Changes to an antibody Fv against a Bdellovibrio Hsp90 activator homologue

The target is the Activator of Hsp90 ATPase homologue 1/2-like C-terminal domain-containing protein from Bdellovibrio.

Target sequence: MKDSIELSINLKASSGWIWNALTDRGELENWWSESVVLEPKVGGAFKEPWMDDEGDKQMASGKVVKLKKEQFITFTWREKSWPKTAVTECTFTIEDTGKERVLTLEHSGWDTLPAEIRAKTIKDFKVGWGYHLKELKSYLDD

Starting antibody, with heavy and light chains each numbered sequentially: VH: QVQLVQSGAEVKKPGASVKVSCKAFGYTITQFPMHWVRQAPGQGLEWVGWILGKSGRTNYAQKFQGRVTMTRDTSISTAYMELSRLRSDDTAVYYCARDAHWTGALGIWGQGTMVTVSS VL: DIQMTQSPSSVSASVGDRVTIACRASESVRNYVNWYQQRPGKAPQLLIYAADNLKSGVPSRFSGSGSGTDFTLTINSLQPEDFATYYCQQDYRYPATFGGGTKLEIK

The two are predicted to dock like this:
Amino acid sequence: MKDSIELSINLKASSGWIWNALTDRGELENWWSESVVLEPKVGGAFKEPWMDDEGDKQMASGKVVKLKKEQFITFTWREKSWPKTAVTECTFTIEDTGKERVLTLEHSGWDTLPAEIRAKTIKDFKVGWGYHLKELKSYLDD
Amino acid sequence: QVQLVQSGAEVKKPGASVKVSCKAFGYTITQFPMHWVRQAPGQGLEWVGWILGKSGRTNYAQKFQGRVTMTRDTSISTAYMELSRLRSDDTAVYYCARDAHWTGALGIWGQGTMVTVSS
Amino acid sequence: DIQMTQSPSSVSASVGDRVTIACRASESVRNYVNWYQQRPGKAPQLLIYAADNLKSGVPSRFSGSGSGTDFTLTINSLQPEDFATYYCQQDYRYPATFGGGTKLEIK
């Protein structure tokens, strides 16, 4: 079984608009979260705080590992509830095919999670990323 | 516990406006969109629109465009829906509902506000 | 707008029965269908999201399936508290339209 999430959407927007949607705080709130931060520089912060349905504070966080403007951004992803050894990695990649841009999300490193929660966690993230990418496409194609 | 508490029932005449409030407890309303859904007596559910908590950007069903205004006051953790030029067919229970984290589904609902429009 | 057509509009069933409710979208909504339960005089409650994901705390006798245009909600071994109205909803495109509902009544 493949332990990597890979999702793609086709976008009419330019690579520059897509890049801005991924990295500008005012843009991120239109499709991802009103609280998410993704700072586009090596060592830049990734943060997504939220309150769960029980009222407990949750946090996804990480650091930008590498990037190339309008081409890709790679960052780490940990959650507050995960064991200290668990860390995953996300990459957004923009490919210009001439007719449209293809944005690909890859989320890997699930083998660092305890085996008993791995399959459910991958399923939940695939649903969540699918939803966010659908919102991004709707936002940018308008 | 996360909870949405709505304002009380309203009786209005045709042509008037109504403003329904939805106060959020247990979370920061800037973190999630707030949706509004209505249900006429004996009828199904109808999506009215949403408002983003931080930016205040809105998305309305076309049917309500020009008559509905959604706002929020983040300092008191409260969202509002105002519907103008009321008609008798606007008689319904109006619900606020919070978008769930990462699912887009409506996981938390207010208790509903009955709005009656009668001549 | 994407129309969601639910069938049947009502069903009579007994405790212990298996019930299946169908929902059809006017165009593909991929897996972006949610199911809600509404008891009389109460707000709706989320049961299932993204076609087949059971919300935390929802009994396992509820299940969802489907993709594209055809979706089902199944209740295995119906319980007294399951007599309610059920709604599907697509959230693929705005407006995020609901089906017309299926009223589940005791036989």

Nothing here is measured: every structure and every effect on binding is a computed prediction.

Is light Tyr94Phe a gain, a loss or neutral for binding? It is a large predicted loss. In CDR-L3, Tyr94 rests against target Glu135 and hydrogen bonds to it. Phenylalanine keeps the ring but lacks the hydroxyl, which suggests that the bond matters. The candidate cannot be placed on the target with confidence, however, so its contacts are unknown. The starting design remains the baseline.

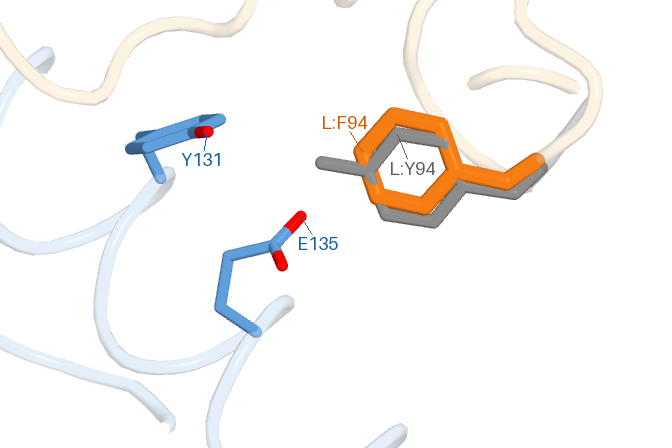
Light Tyr94Phe is laid onto the earlier design's pose near target Tyr131 and Glu135, with the old side chain gray, the new one orange and target residues blue. Only one of the repeated predictions is pictured each time, with dashes for its possible hydrogen bonds; only those that persist from model to model count as bonds in the text.

How does binding shift, if at all, with heavy Ser55Arg? It shifts upward in the prediction, and this candidate becomes the baseline. In CDR-H2, serine lies against target Glu29, whereas arginine hydrogen bonds to it through its own backbone. Heavy Thr30 and Gln31 gain hydrogen bonds to target Glu34 and Ser35, respectively, while the backbones of heavy Gly53 and Lys54 release Glu34. The benefit may come from this resettling of the loops as much as from the new side chain.

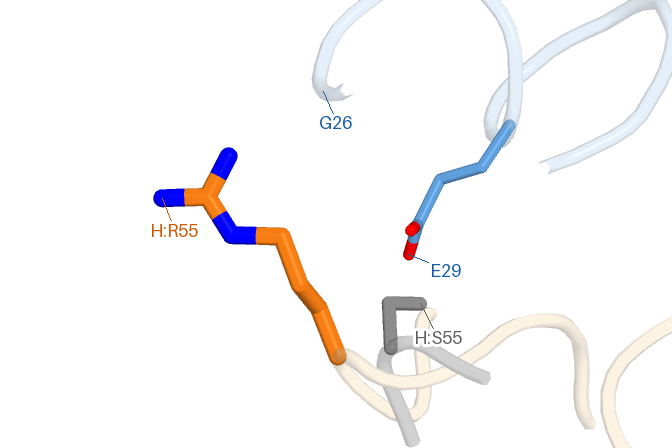
Heavy Ser55Arg is shown with target Gly26 and Glu29.

Do heavy Trp102Ser and light Tyr92Arg together strengthen or weaken the complex? They are predicted to weaken it greatly, and neither is kept. In CDR-H3, Trp102 nestles among target Trp77, Phe125, Gly128, Trp129 and His132. Serine touches only Gly128, with a hydrogen bond between their backbones. Light Tyr92 lies against target Lys134, which arginine hardly reaches. Lost aromatic packing and repulsion between positive charges are both plausible costs, but this pairing cannot separate them.

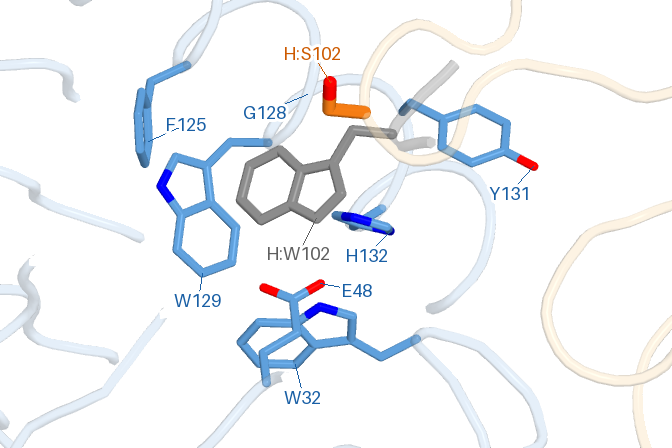
Heavy Trp102Ser is shown among target residues including Phe125, Gly128, Trp129 and His132.

Does heavy His101Phe count as a gain, a loss or neutral? It is neutral for predicted binding, so histidine stays. This CDR-H3 residue hydrogen bonds to target Glu48 and leans on Trp50. Phenylalanine gives up the bond but keeps the Trp50 contact, suggesting that a ring supplies much of what is needed here.

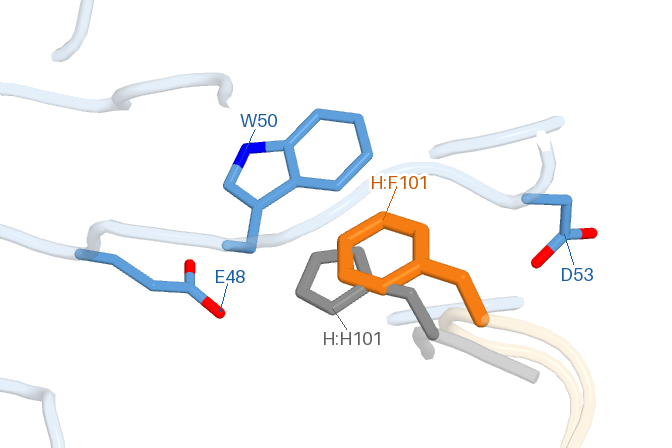
Heavy His101Phe appears beside target Glu48, Trp50 and Asp53.

Which way, if any, does heavy Leu52Arg move binding? Predicted binding rises, and the change joins the baseline. In CDR-H2, leucine contacts only target Asn30. Arginine keeps that contact, reaches Trp31, hydrogen bonds to the Glu29 backbone and forms a salt bridge with Glu135. The heavy Lys54 backbone also regains its bond to target Glu34. A long, positive side chain seems well suited to spanning these parts of an acidic surface.

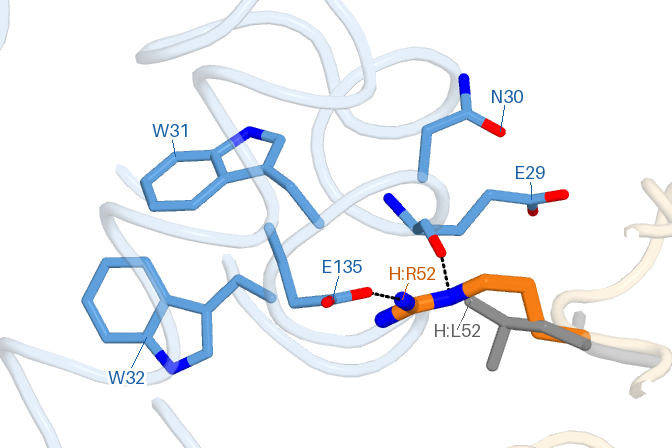
Heavy Leu52Arg is shown with target Glu29, Asn30, Trp31, Trp32 and Glu135.

Does heavy Arg55Gln strengthen or weaken the complex? It does neither in the model, and arginine stays. In this baseline, Arg55 hydrogen bonds to the backbone of target Gly26 and holds Glu29 by a salt bridge and through its own backbone. Glutamine preserves the backbone bonds and replaces the salt bridge with a hydrogen bond. The positive charge therefore looks dispensable.

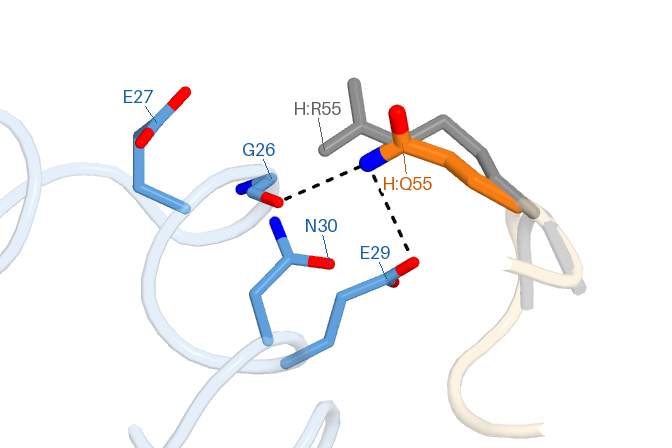
Heavy Arg55Gln appears with target Gly26, Glu27, Glu29 and Asn30.

Is light Asp52Ala best described as a gain, a loss or neutral? Its computed effect is neutral, and it is not carried forward. In CDR-L2, aspartate forms a salt bridge with target Lys123, while alanine makes no lasting contact. Neighbouring light Asn53 picks up a hydrogen bond to that lysine, which may compensate, although some heavy chain contacts with target Ser35, Met51 and Asp53 also drop away.

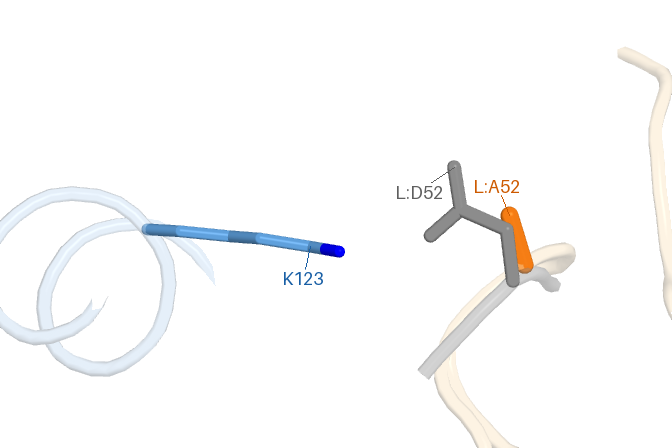
Light Asp52Ala is shown beside target Lys123.

How does binding respond to heavy Arg55Asn? It is predicted to fall, so the baseline keeps arginine. Asparagine hydrogen bonds to target Asn30 in place of the links to Gly26 and Glu29. Heavy Lys54 also loses its backbone bond to target Glu29, and heavy Arg52 its contact with target Trp31. Since glutamine is tolerated and carries the same amide on a side chain one carbon longer, reach is the likely difference.

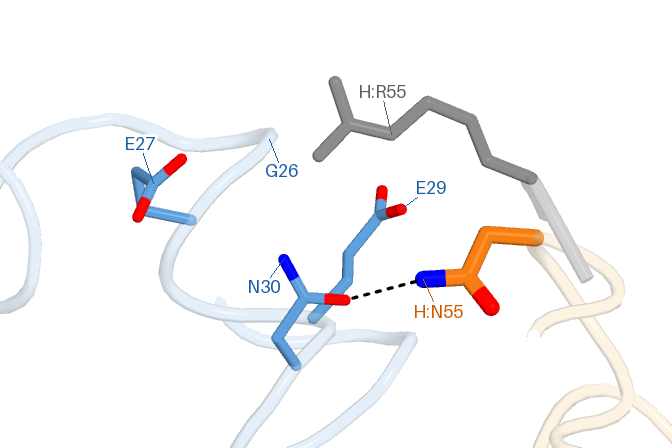
Heavy Arg55Asn appears with target Gly26, Glu27, Glu29 and Asn30.

Is the complex stronger or weaker with heavy Arg52Leu and heavy Thr103Trp? The modelled complex is much weaker, and both changes are set aside. Leucine retains target Asn30 but gives up Glu29, Trp31 and the Glu135 salt bridge. In CDR-H3, threonine only grazes target Tyr131, and tryptophan does little more with Val127 and Tyr131. Undoing the earlier gain at heavy position 52 probably contributes, but the tryptophan's share is unknown.

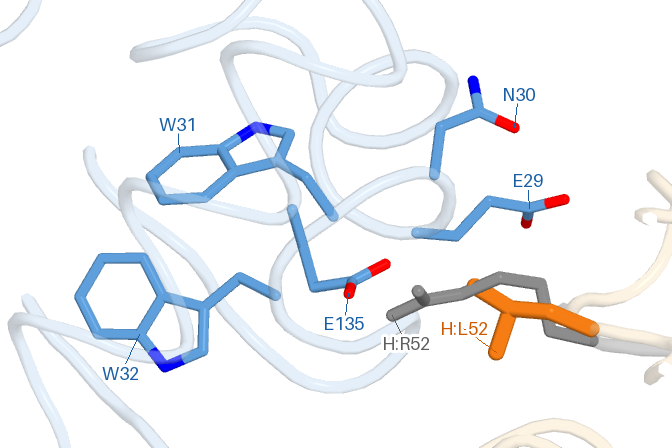
Heavy Arg52Leu is shown with target Glu29, Asn30, Trp31, Trp32 and Glu135.

Do heavy Phe32His and heavy Trp102Ser add up to a gain, a loss or neither? The prediction is neutral, and the baseline stands. Either residue at position 32, in CDR-H1, only brushes target Met51. Serine at 102 abandons most of tryptophan's aromatic surroundings but touches and hydrogen bonds to target His132. The contacts do not explain why so much packing can go at so little cost. Both the partner change and the baseline differ from those of the earlier Trp102Ser candidate.

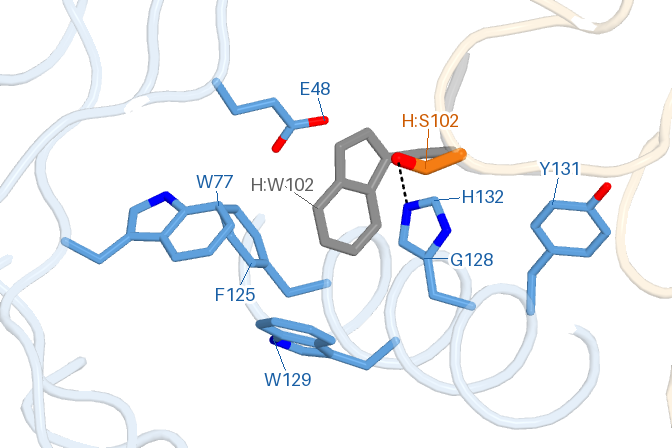
Heavy Trp102Ser appears among target residues including Trp77, Phe125, Trp129 and His132.

Does binding shift with light Ala50Met? It shows no real shift in the prediction, so alanine stays. Both side chains sit against target Val127 from CDR-L2. The longer methionine finds no further partner, and heavy Ile108 loses contact with target Asp53, so extra hydrophobic bulk seems to offer little here.

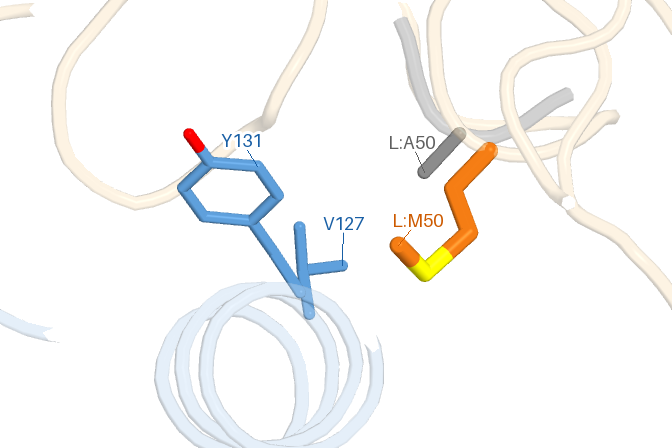
Light Ala50Met is shown beside target Val127 and Tyr131.

Do heavy Thr30Tyr and heavy Arg52Tyr strengthen or weaken the complex? They weaken it sharply in the prediction, and neither is kept. In the baseline, Thr30 in CDR-H1 hydrogen bonds to target Glu34, and Arg52 links target Glu29, Asn30 and Trp31 with Glu135. Tyrosine cannot form arginine's salt bridge, and the rings may crowd the loops. With no reliable placement of this candidate, though, neither change can be singled out.

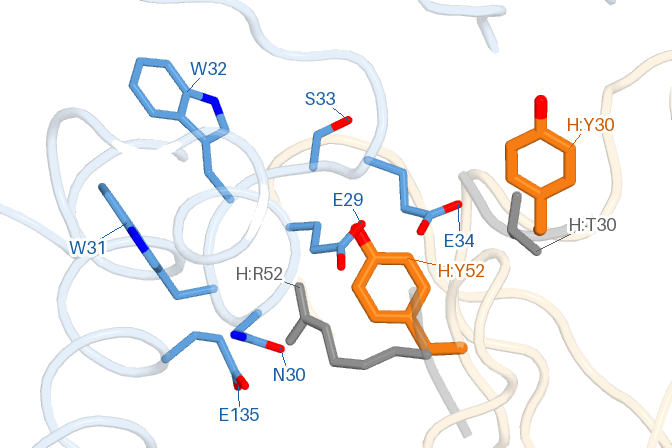
Heavy Arg52Tyr and Thr30Tyr appear with target residues including Glu29, Asn30, Glu34 and Glu135.

Are heavy Asp99Glu and heavy Ala100Thr together a gain, a loss or neutral? They are a predicted gain, and both enter the baseline. In CDR-H3, Asp99 scarcely meets target Tyr131, and Ala100 scarcely meets target Asp53. The longer glutamate now hydrogen bonds to Tyr131, while threonine, with its added hydroxyl, touches and hydrogen bonds to Asp53. Heavy Gln31 also settles against target Trp50 and bonds to the backbones of Pro49 and Met51, while heavy Val2 leaves Asp53. Closing these small gaps plausibly helps, but the credit belongs to the pair.

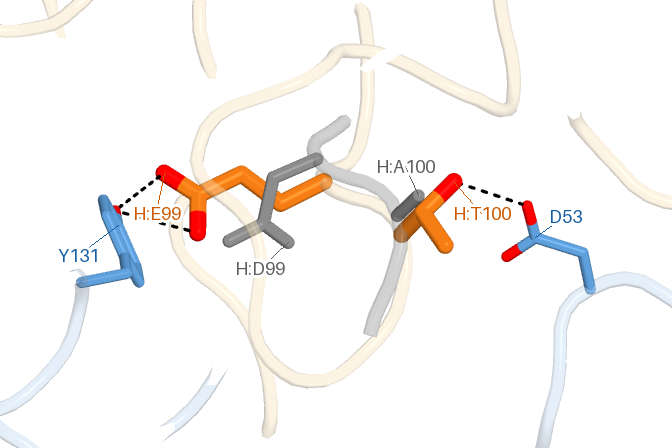
Heavy Asp99Glu and Ala100Thr are shown with target Asp53 and Tyr131.

How, if at all, does heavy Trp102Arg alter binding? Predicted binding stays about level, and tryptophan is retained. It contacts target Trp32, Trp77, Phe125, Gly128 and Trp129 and hydrogen bonds to Glu48 and His132. Arginine instead forms salt bridges with target Glu48 and Glu79 and lies against Trp50 and Phe125. This pocket is both aromatic and acidic, so charge pairing may make up for lost packing.

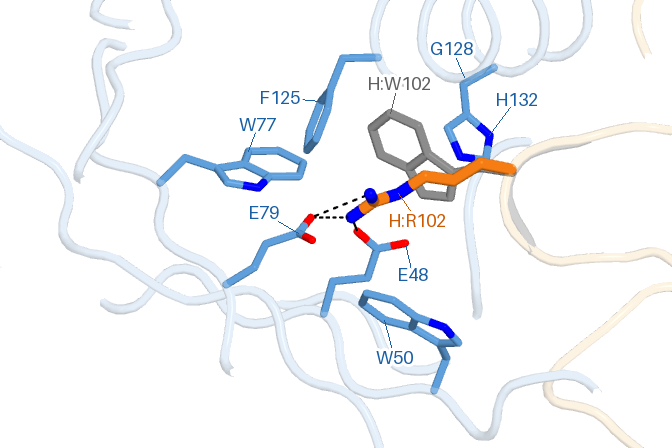
Heavy Trp102Arg appears among target residues including Glu48, Trp50, Glu79 and Phe125.

Does light Tyr94Trp make the complex stronger or weaker? Neither, according to the model, so tyrosine stays. Tryptophan likewise rests on target Glu135 and hydrogen bonds to it, and the light Tyr92 backbone gains a bond to target Lys134. Tryptophan's ring NH can donate a hydrogen bond much as tyrosine's hydroxyl does. Phenylalanine has no such donor, which probably explains its poor showing.

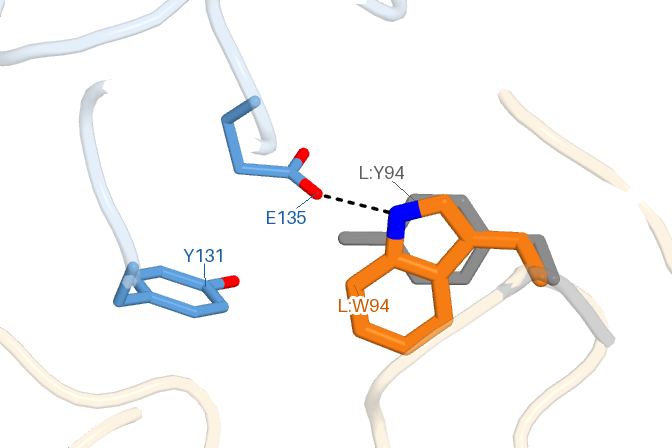
Light Tyr94Trp is shown beside target Tyr131 and Glu135.

Would light Tyr92Leu be a gain, a loss or neutral? It is computed to be neutral and is not adopted. In CDR-L3, tyrosine lies along target Lys134, whereas leucine only skims it. That packing appears to contribute little.

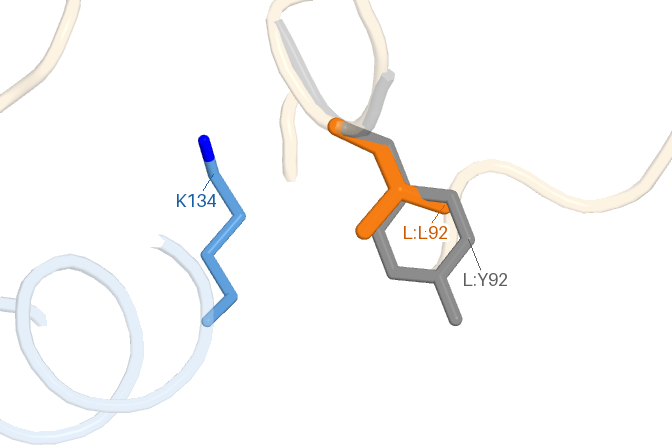
Light Tyr92Leu appears next to target Lys134.

Does light Tyr92Phe move binding up or down? Predicted binding holds about steady, and the baseline is unchanged. Phenylalanine keeps tyrosine's contact with target Lys134, so the hydroxyl seems unnecessary here, in contrast to light position 94. A salt bridge appears between light Lys55 and target Glu54 without any clear overall benefit.

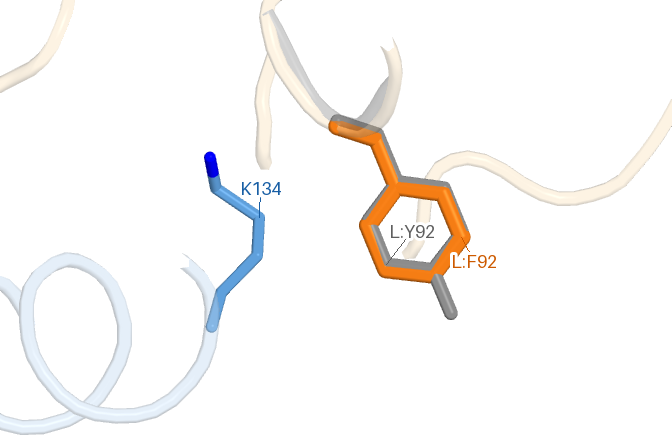
Light Tyr92Phe is shown next to target Lys134.

The best design overall carries heavy Leu52Arg, Ser55Arg, Asp99Glu and Ala100Thr, with the light chain unchanged. It is predicted to bind far better than the starting antibody, and its interface is modelled with confidence.

Final sequence: VH: QVQLVQSGAEVKKPGASVKVSCKAFGYTITQFPMHWVRQAPGQGLEWVGWIRGKRGRTNYAQKFQGRVTMTRDTSISTAYMELSRLRSDDTAVYYCARETHWTGALGIWGQGTMVTVSS VL: DIQMTQSPSSVSASVGDRVTIACRASESVRNYVNWYQQRPGKAPQLLIYAADNLKSGVPSRFSGSGSGTDFTLTINSLQPEDFATYYCQQDYRYPATFGGGTKLEIK

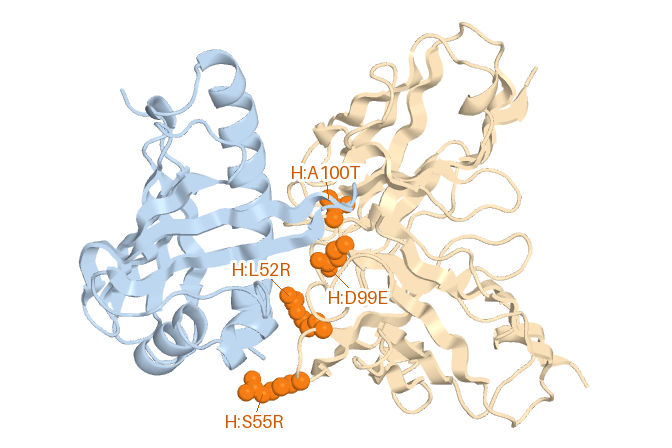
The whole final complex is shown with the target pale blue, the binder pale orange and the side chains that differ from the start as orange spheres.

What, then, does this target want from a binder? The predictions favor side chains that reach its acidic residues and donate hydrogen bonds. Target Glu135 stands out, met by arginine at heavy 52 and by an aromatic donor, tyrosine or tryptophan, at light 94. At heavy 55 they favor a long polar residue, arginine or glutamine, that reaches target Gly26 and Glu29. Glutamate at heavy 99 and threonine at heavy 100 are favored as a pair, bonding to target Tyr131 and Asp53.

Other positions allow more freedom in the predictions. The pocket around heavy 102 accepts tryptophan or arginine, while serine gives mixed results in combination with other changes. Heavy 101 takes histidine or phenylalanine, and light 92 takes tyrosine, phenylalanine or leucine. Neither added bulk at light 50 nor removal of the charge at light 52 makes much difference.

The predictions argue against phenylalanine at light 94, the shorter serine or asparagine at heavy 55, and leucine at heavy 52. They also strongly disfavor heavy Trp102Ser with light Tyr92Arg, heavy Arg52Leu with heavy Thr103Trp, and heavy Thr30Tyr with heavy Arg52Tyr, though those large losses are established only for the pairs.